Changes to a minibinder against a Mesorhizobium DUF3168 domain-containing protein

Target sequence: MAAPERELVGVATAFLRSCAPLTALVGTSIFFRPQPTLTPPYVSVDDAYTTRVDAQCISGVLVTLNVHVWTDDSHPLPNGGGALQDARAIAFEVSNALHHAALTLPTSTLVTIAHKGTRVFYDTDGTTGHGVVSFEAIVNF

Starting binder sequence: MTPLEQLKKNFRKMLRNFRKENPDPELSEFAEEAGRKVEGMDDYDEAKDIAHEAAVEYFRMVRRKQ

This is the structural model for those sequences.
Amino acid sequence: MAAPERELVGVATAFLRSCAPLTALVGTSIFFRPQPTLTPPYVSVDDAYTTRVDAQCISGVLVTLNVHVWTDDSHPLPNGGGALQDARAIAFEVSNALHHAALTLPTSTLVTIAHKGTRVFYDTDGTTGHGVVSFEAIVNF
Amino acid sequence: MTPLEQLKKNFRKMLRNFRKENPDPELSEFAEEAGRKVEGMDDYDEAKDIAHEAAVEYFRMVRRKQ
Repeated sequence: MAAPERELVGVATAFLRSCAPLTALVGTSIFFRPQPTLTPPYVSVDDAYTTRVDAQCISGVLVTLNVHVWTDDSHPLPNGGGALQDARAIAFEVSNALHHAALTLPTSTLVTIAHKGTRVFYDTDGTTGHGVVSFEAIVNF
Repeated sequence: MTPLEQLKKNFRKMLRNFRKENPDPELSEFAEEAGRKVEGMDDYDEAKDIAHEAAVEYFRMVRRKQ
């Protein structure tokens, strides 16, 4: 049986790596299940889960996908305004890339994906910017 | 096939599956209406929004009937 959330995370990660406005900001630093990276900025795509309707609706699931953005005052974007503003800029490009994206999944069907919200804040260390870009996807299989 | 046509095809198929899985009259009427609405749309972004919202509401309706 396919794991719709795993399929979506993999395809979304690959798709984001192909998006010129985003890669202009973070280069190749877009990871599924990132290992510790030494240098922000980067994007991680590893926070997905499903809300499955009961057995009476077994062919469709709602997948919540969270994409994380990490920035830091010590590694500003070339024209950046600090970690918080840099995280907002990167998060915007992530949201724009995936909102209503028409992605082909390996075994399931992405019917819709919608941007649901973005939160950007400093981490507890006061110098690391953190963005959470949230999506809802309807997957049929 | 255009993205809009693909959306309509995928949404139609999903709703057909939903109706087979749950024959409840209220759910069936909702799915039929949602399907007709999306079929009649000509703007991709609006159709995506409507299809998404309808699917989410369908899931909520199923949950209420458990």

All structures here were predicted, and each change's effect was deduced from the computed rating of the interface rather than measured.

Step 1. The binder's phenylalanine 18 was changed to asparagine and its histidine 52 to tyrosine. Phe18, in helix 1, had rested against target Cys57 and Gly60; His52, in helix 3, had hydrogen-bonded to target Thr112 and Glu136 and touched Ala114 and Ile138. The pair was computed to be strongly unfavorable relative to the starting design. No reliable placement emerged. Lost aromatic packing or an oversized ring at 52 could each be responsible.

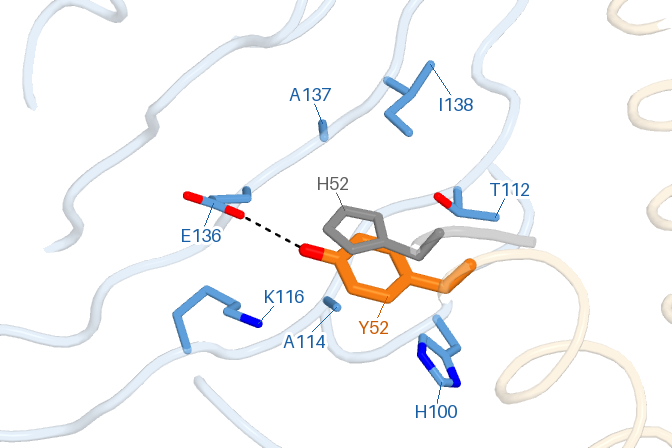
Histidine 52 to tyrosine near target Thr112, Glu136 and Ile138, with the old side chain gray, the new one orange and target residues blue. The close-ups each come from a single predicted structure, whose polar contacts are dashed; the discussion ignores those that don't recur across predictions.

Step 2. Lysine 48 in helix 3, which lay against target His100 and Thr112 and hydrogen-bonded to the Val111 backbone, was changed to phenylalanine. This was favored by the calculation and became the running best. The ring kept both packing partners and reached target Ile113, suggesting that added nonpolar contact outweighed the lost hydrogen bond.

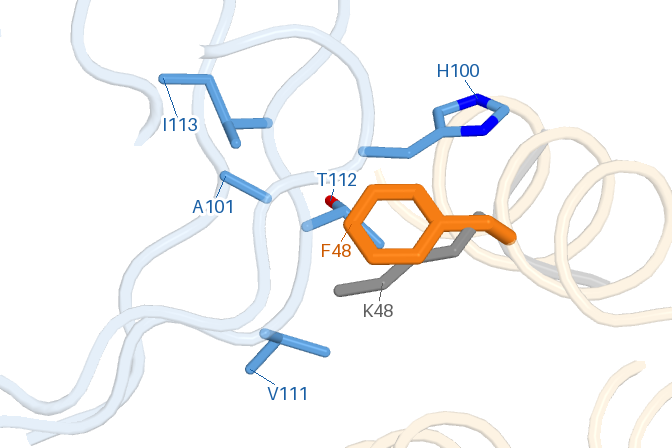
Lysine 48 to phenylalanine beside target His100, Thr112 and Ile113.

Step 3. Glutamate 21 became aspartate and isoleucine 50 became alanine. Glu21, in helix 1, had lain along target loop residues Cys57 to Ser59, hydrogen-bonding to Ser59's side chain and backbone; Ile50, in helix 3, had no persistent partner on the target. The result was computed to be neutral and was not kept. Asp21 preserved the hydrogen bonds, so a shorter carboxylate apparently sufficed.

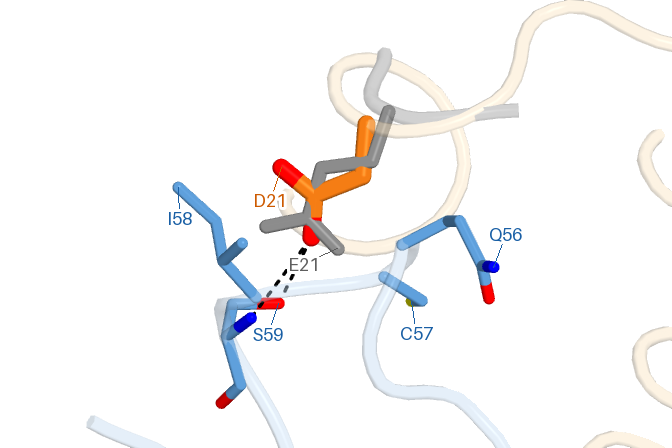
Glutamate 21 to aspartate beside target Cys57, Ile58 and Ser59.

Step 4. Alanine 55 in helix 3, which touched target Ile138, was changed to arginine. The calculation strongly disfavored it. The binder could not be positioned with confidence, probably because a long, charged side chain did not fit where a methyl group had met a nonpolar strand residue.

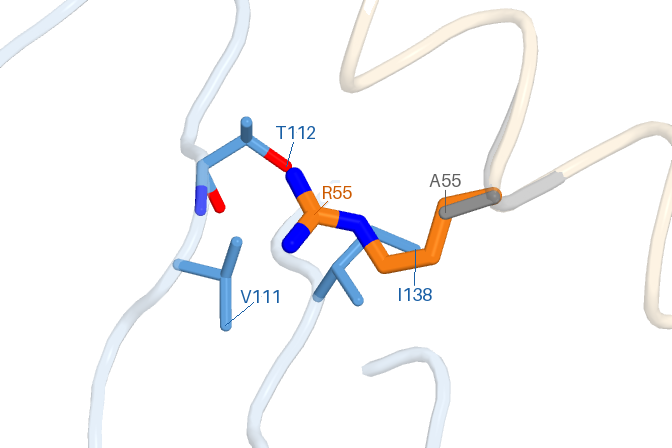
Alanine 55 to arginine, laid onto the earlier pose near target Val111 and Ile138.

Step 5. Asparagine 10 went to histidine and phenylalanine 59 to tyrosine. Asn10, in helix 1, had touched target Thr109 and Val111; Phe59, in helix 3, had nestled among target Val53, Gly60, Val61, Leu62 and Ile138. The variant was inferior by the score. His10 kept its partners, while Tyr59 gained Cys57 but lost Val53, Gly60 and Val61. The hydroxyl may have suited this hydrophobic patch poorly, though it was not tested alone.

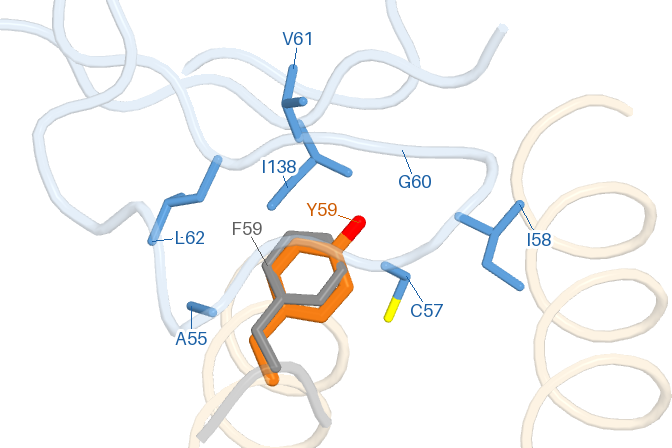
Phenylalanine 59 to tyrosine near target Cys57, Leu62 and Ile138.

Step 6. In helix 1, glutamine 6 was changed to glutamate and glutamate 21 to glycine. Gln6 had grazed target Ala102 and Leu103, and Glu21 had gripped target Ser59. Together the changes were expected to reduce affinity. Glu6 made no lasting contact, and Gly21 only skimmed target Gln56 and Cys57. Since aspartate had been tolerated at 21, losing the carboxylate's hydrogen bonds was a plausible cause.

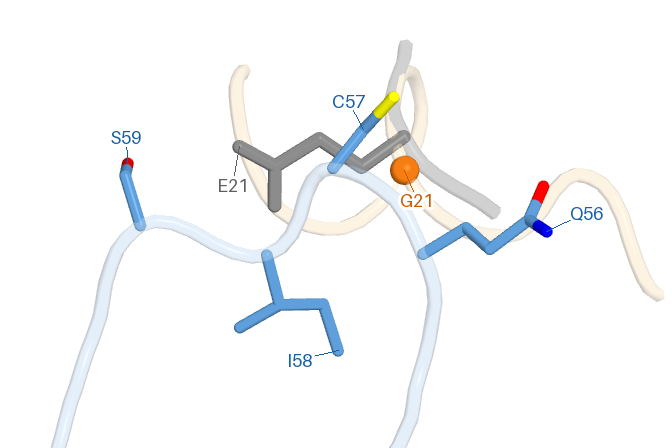
Glutamate 21 to glycine beside target Gln56, Cys57 and Ser59.

Step 7. Proline 3 became arginine and asparagine 17 became serine, both in helix 1. Pro3 had not engaged the target; Asn17 had hydrogen-bonded to target Asn140. The pair was expected to enhance affinity, and joined Phe48 in the running best. Arg3 stayed clear of the target and Ser17 merely brushed target Ser59, so the contacts did not explain the gain, and neither change could be credited alone.

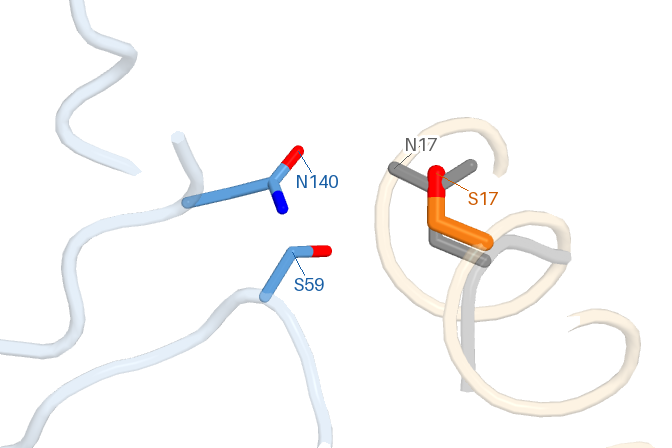
Asparagine 17 to serine near target Ser59 and Asn140.

Step 8. Alanine 31 in helix 2, away from the target, was changed to serine. This was computed to be unfavorable. Ser31 made no contact either; serine's lower helix propensity may have unsettled the binder's own fold.

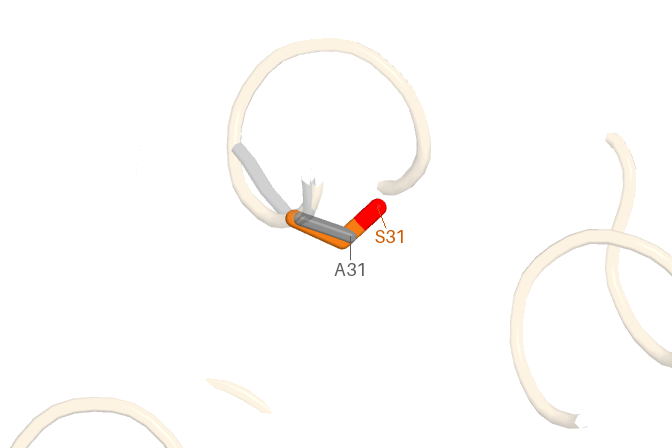
Alanine 31 to serine, with no target residue close enough to draw.

Step 9. Asparagine 10 was changed to tryptophan and tyrosine 44 to methionine. Asn10 had touched target Thr109 and Val111, while Tyr44, in helix 3, had hydrogen-bonded to the target His100 backbone. The variant was far inferior by the score. No trustworthy complex was predicted. Crowding by tryptophan, loss of the tyrosine hydroxyl, or both could have accounted for this.

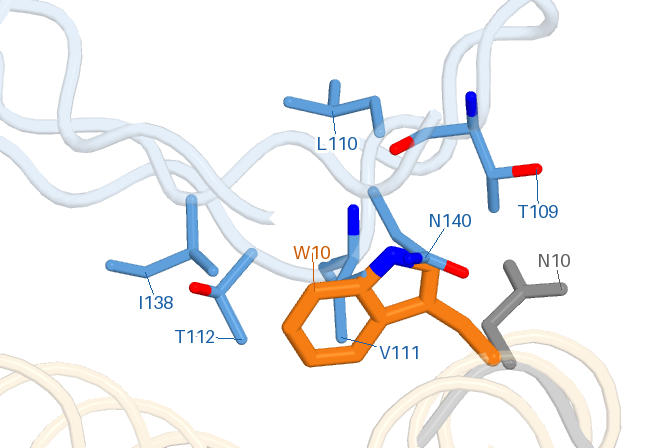
Asparagine 10 to tryptophan, laid onto the earlier pose near target Thr109 and Val111.

Step 10. Lysine 37 in helix 2 went to arginine and isoleucine 50 in helix 3 to alanine. Neither had held a target contact. The calculation was essentially indifferent, and the running best stood. Both new residues also stayed off the interface, which probably explained the tolerance.

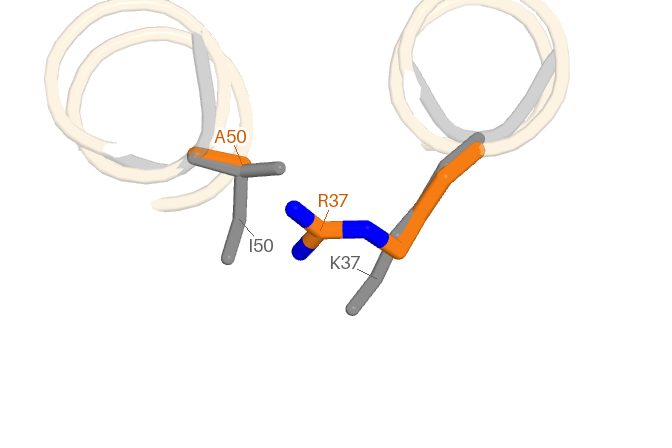
Lysine 37 to arginine and isoleucine 50 to alanine, with no target residue close enough to draw.

Step 11. Glycine 40 in helix 2, which had no partner on the target, was changed to lysine. Affinity was expected to stay about level, and the change was not retained. Lys40 likewise found no partner, presumably leaving its charge in solvent.

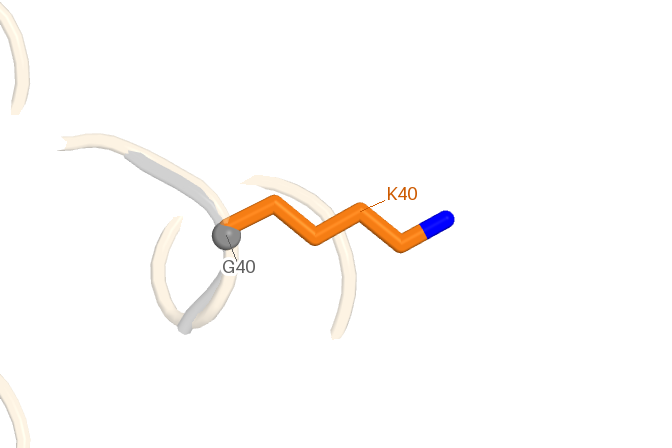
Glycine 40 to lysine, with no target residue close enough to draw.

Step 12. Phenylalanine 18 became valine and tyrosine 44 became asparagine. In the running best, Phe18 lay against target Ile58 and Gly60, and Tyr44 bonded to the target His100 backbone. The calculation disfavored the pair. Val18 reached only target Cys57, and Asn44 lost hold of the target. Both side chains may have been too short, and new hydrogen bonds from helix 1 evidently did not compensate.

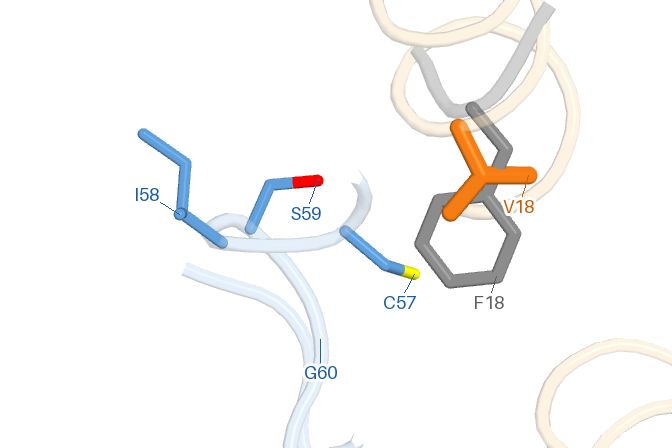
Phenylalanine 18 to valine near target Cys57, Ile58 and Gly60.

Step 13. Histidine 52 was changed to lysine. Its ring had hydrogen-bonded to target Thr112 and Glu136 while touching Ala114, Ala137 and Ile138. The change was expected to reduce affinity sharply. Lys52 formed a salt bridge with target Glu136 but approached the like-charged Lys116 and lost the other contacts, while binder Tyr44, Asp45 and Phe48 lost contacts with target His100. An ion pair apparently could not replace a compact ring that both packed and hydrogen-bonded.

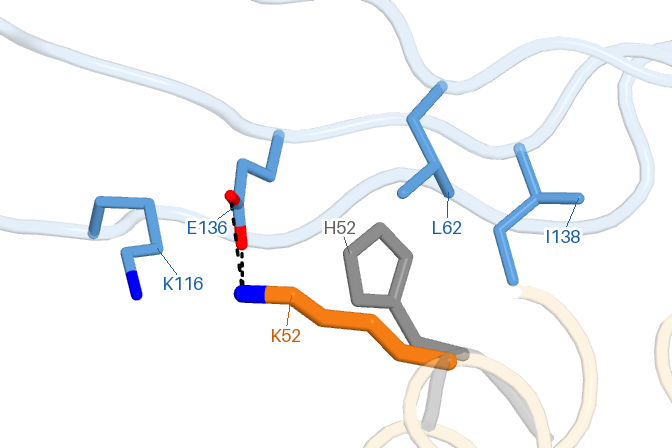
Histidine 52 to lysine near target Lys116 and Glu136, with the old binder laid onto the new pose.

Step 14. Alanine 55, against target Ile138, was changed to leucine. The result was inferior by the score. Leu55 additionally reached target Val111, but binder Phe11 lost Val111, Phe18 lost Gly60 and His52 lost Ala137. Taken with the arginine result, this suggested that even nonpolar bulk here pushed neighboring residues off the target.

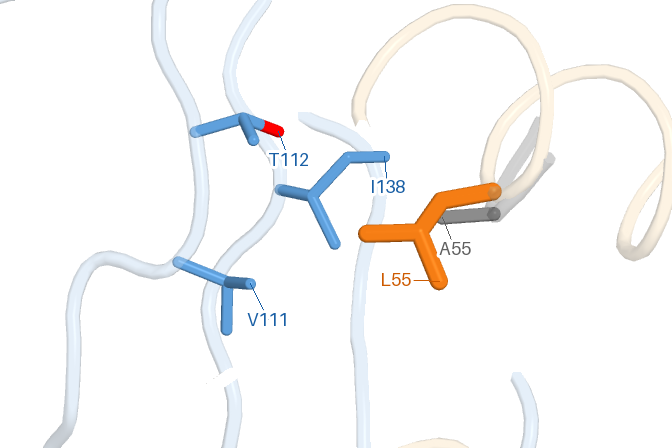
Alanine 55 to leucine beside target Val111 and Ile138.

Step 15. Phenylalanine 18, against target Ile58 and Gly60, went to methionine. This was computed to be unfavorable. Met18 held Ile58 but not Gly60, suggesting that a broad, flat ring covered the glycine's exposed backbone better than a flexible chain did.

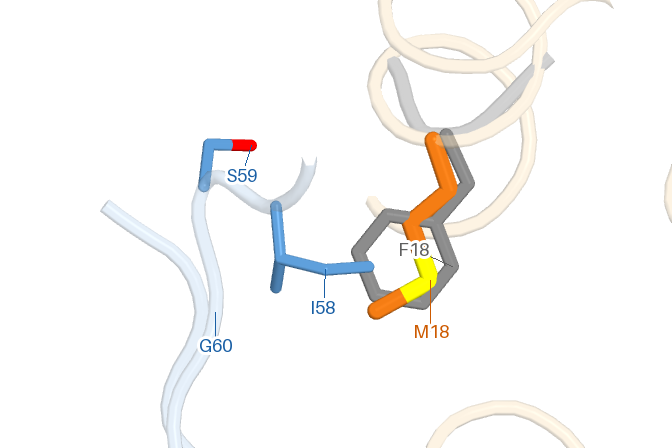
Phenylalanine 18 to methionine beside target Ile58 and Gly60.

Step 16. Asparagine 22, in the loop after helix 1 and only lightly touching target Gln56, was changed to aspartate. The calculation disfavored it. Asp22 left the target, and neighboring Glu21 lost its contact with target Ile58 and its bond to the Ser59 backbone. Adjacent negative charges may have disturbed Glu21's position.

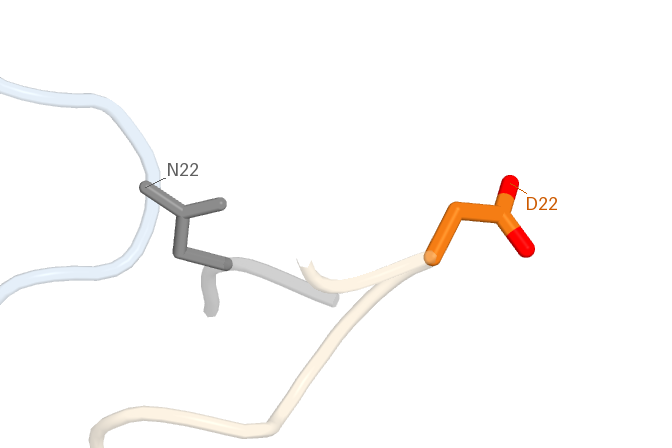
Asparagine 22 to aspartate, with the old binder laid onto the new pose and no target residue close enough to draw.

Step 17. Phenylalanine 11 became lysine and glutamine 66 became methionine. Phe11, in helix 1, had leaned on target Val111; the C-terminal Gln66 had grazed target Gln56. The pair was computed to be highly unfavorable. Met66 reached target Asp54, but Lys11 scarcely met Val111, and binder Asn10, Met14 and Phe18 each lost packing. Charge in this hydrophobic cluster was the likelier cause, though it was not isolated.

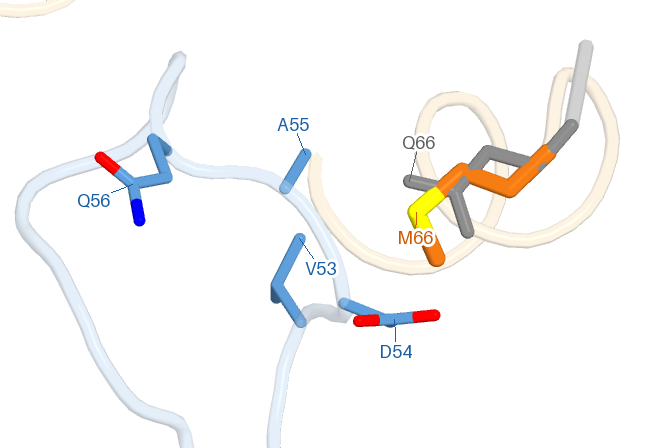
Glutamine 66 to methionine near target Asp54 and Gln56.

Step 18. Asparagine 10 went to methionine and aspartate 45 to glutamine. Asn10 had touched target Thr109 and Val111, and Asp45, in helix 3, had hydrogen-bonded to target His100. A large reduction in affinity was expected. Met10 kept only Thr109, and Gln45 touched His100 without bonding to it. The histidine may have preferred a short carboxylate, but either change could have contributed.

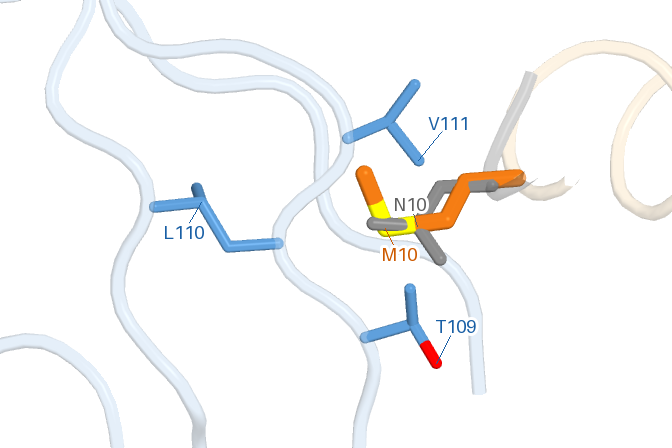
Asparagine 10 to methionine beside target Thr109 and Val111.

Step 19. Phenylalanine 18 was changed to histidine and asparagine 22 to valine. Phe18 had covered target Ile58 and Gly60, and Asn22 had brushed target Gln56. By the score, the variant was much inferior. His18 hydrogen-bonded to target Asn140 and touched Ile58 and Ser59 but left Gly60, while Val22 met Ile58. Binder Met14 and His52 both lost target Ile138, so the new contacts may have come at the expense of central packing.

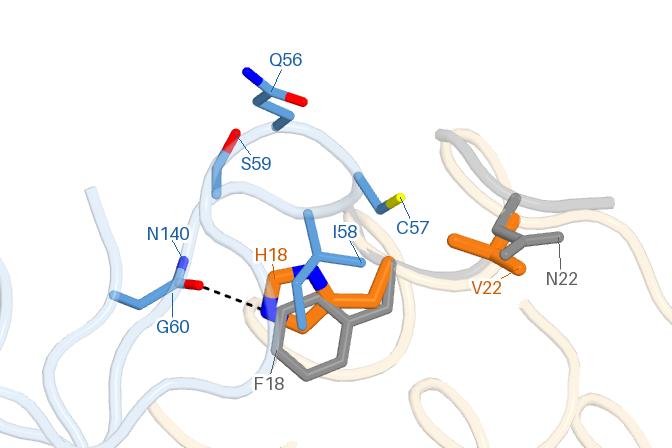
Phenylalanine 18 to histidine and asparagine 22 to valine near target Ile58, Ser59 and Asn140.

The overall best was the step 7 design, carrying lysine 48 to phenylalanine, proline 3 to arginine and asparagine 17 to serine. It was far superior to the start by the score, and its interface was predicted with confidence.

Final binder sequence: MTRLEQLKKNFRKMLRSFRKENPDPELSEFAEEAGRKVEGMDDYDEAFDIAHEAAVEYFRMVRRKQ

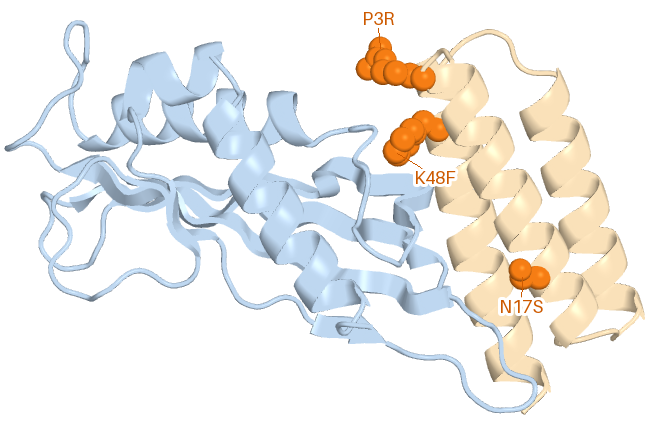
The final complex, with the target pale blue, the binder pale orange and side chains that differ from the start as orange spheres.

The predictions favored nonpolar cover from helices 1 and 3: Phe11 and Met14 over target Val111, Phe18 over target Ile58 and Gly60, Phe48 against target His100, Thr112 and Ile113, and Phe59 in the patch around target Leu62 and Ile138. They also favored histidine at 52 for target Thr112 and Glu136, and a small residue at 55. The favored designs kept a carboxylate at 21 for target Ser59, and Tyr44, Asp45 and Asp49 around target His100. Support for positions 10, 11, 21, 44, 45 and 59 came only from paired changes, and Met14 and Asp49 were never varied. The predictions argued against bulk at 55, lysine at 52, aspartate at 22, serine at 31 and every replacement tried for Phe18 or Asn10, while positions 37, 40 and 50 appeared tolerant.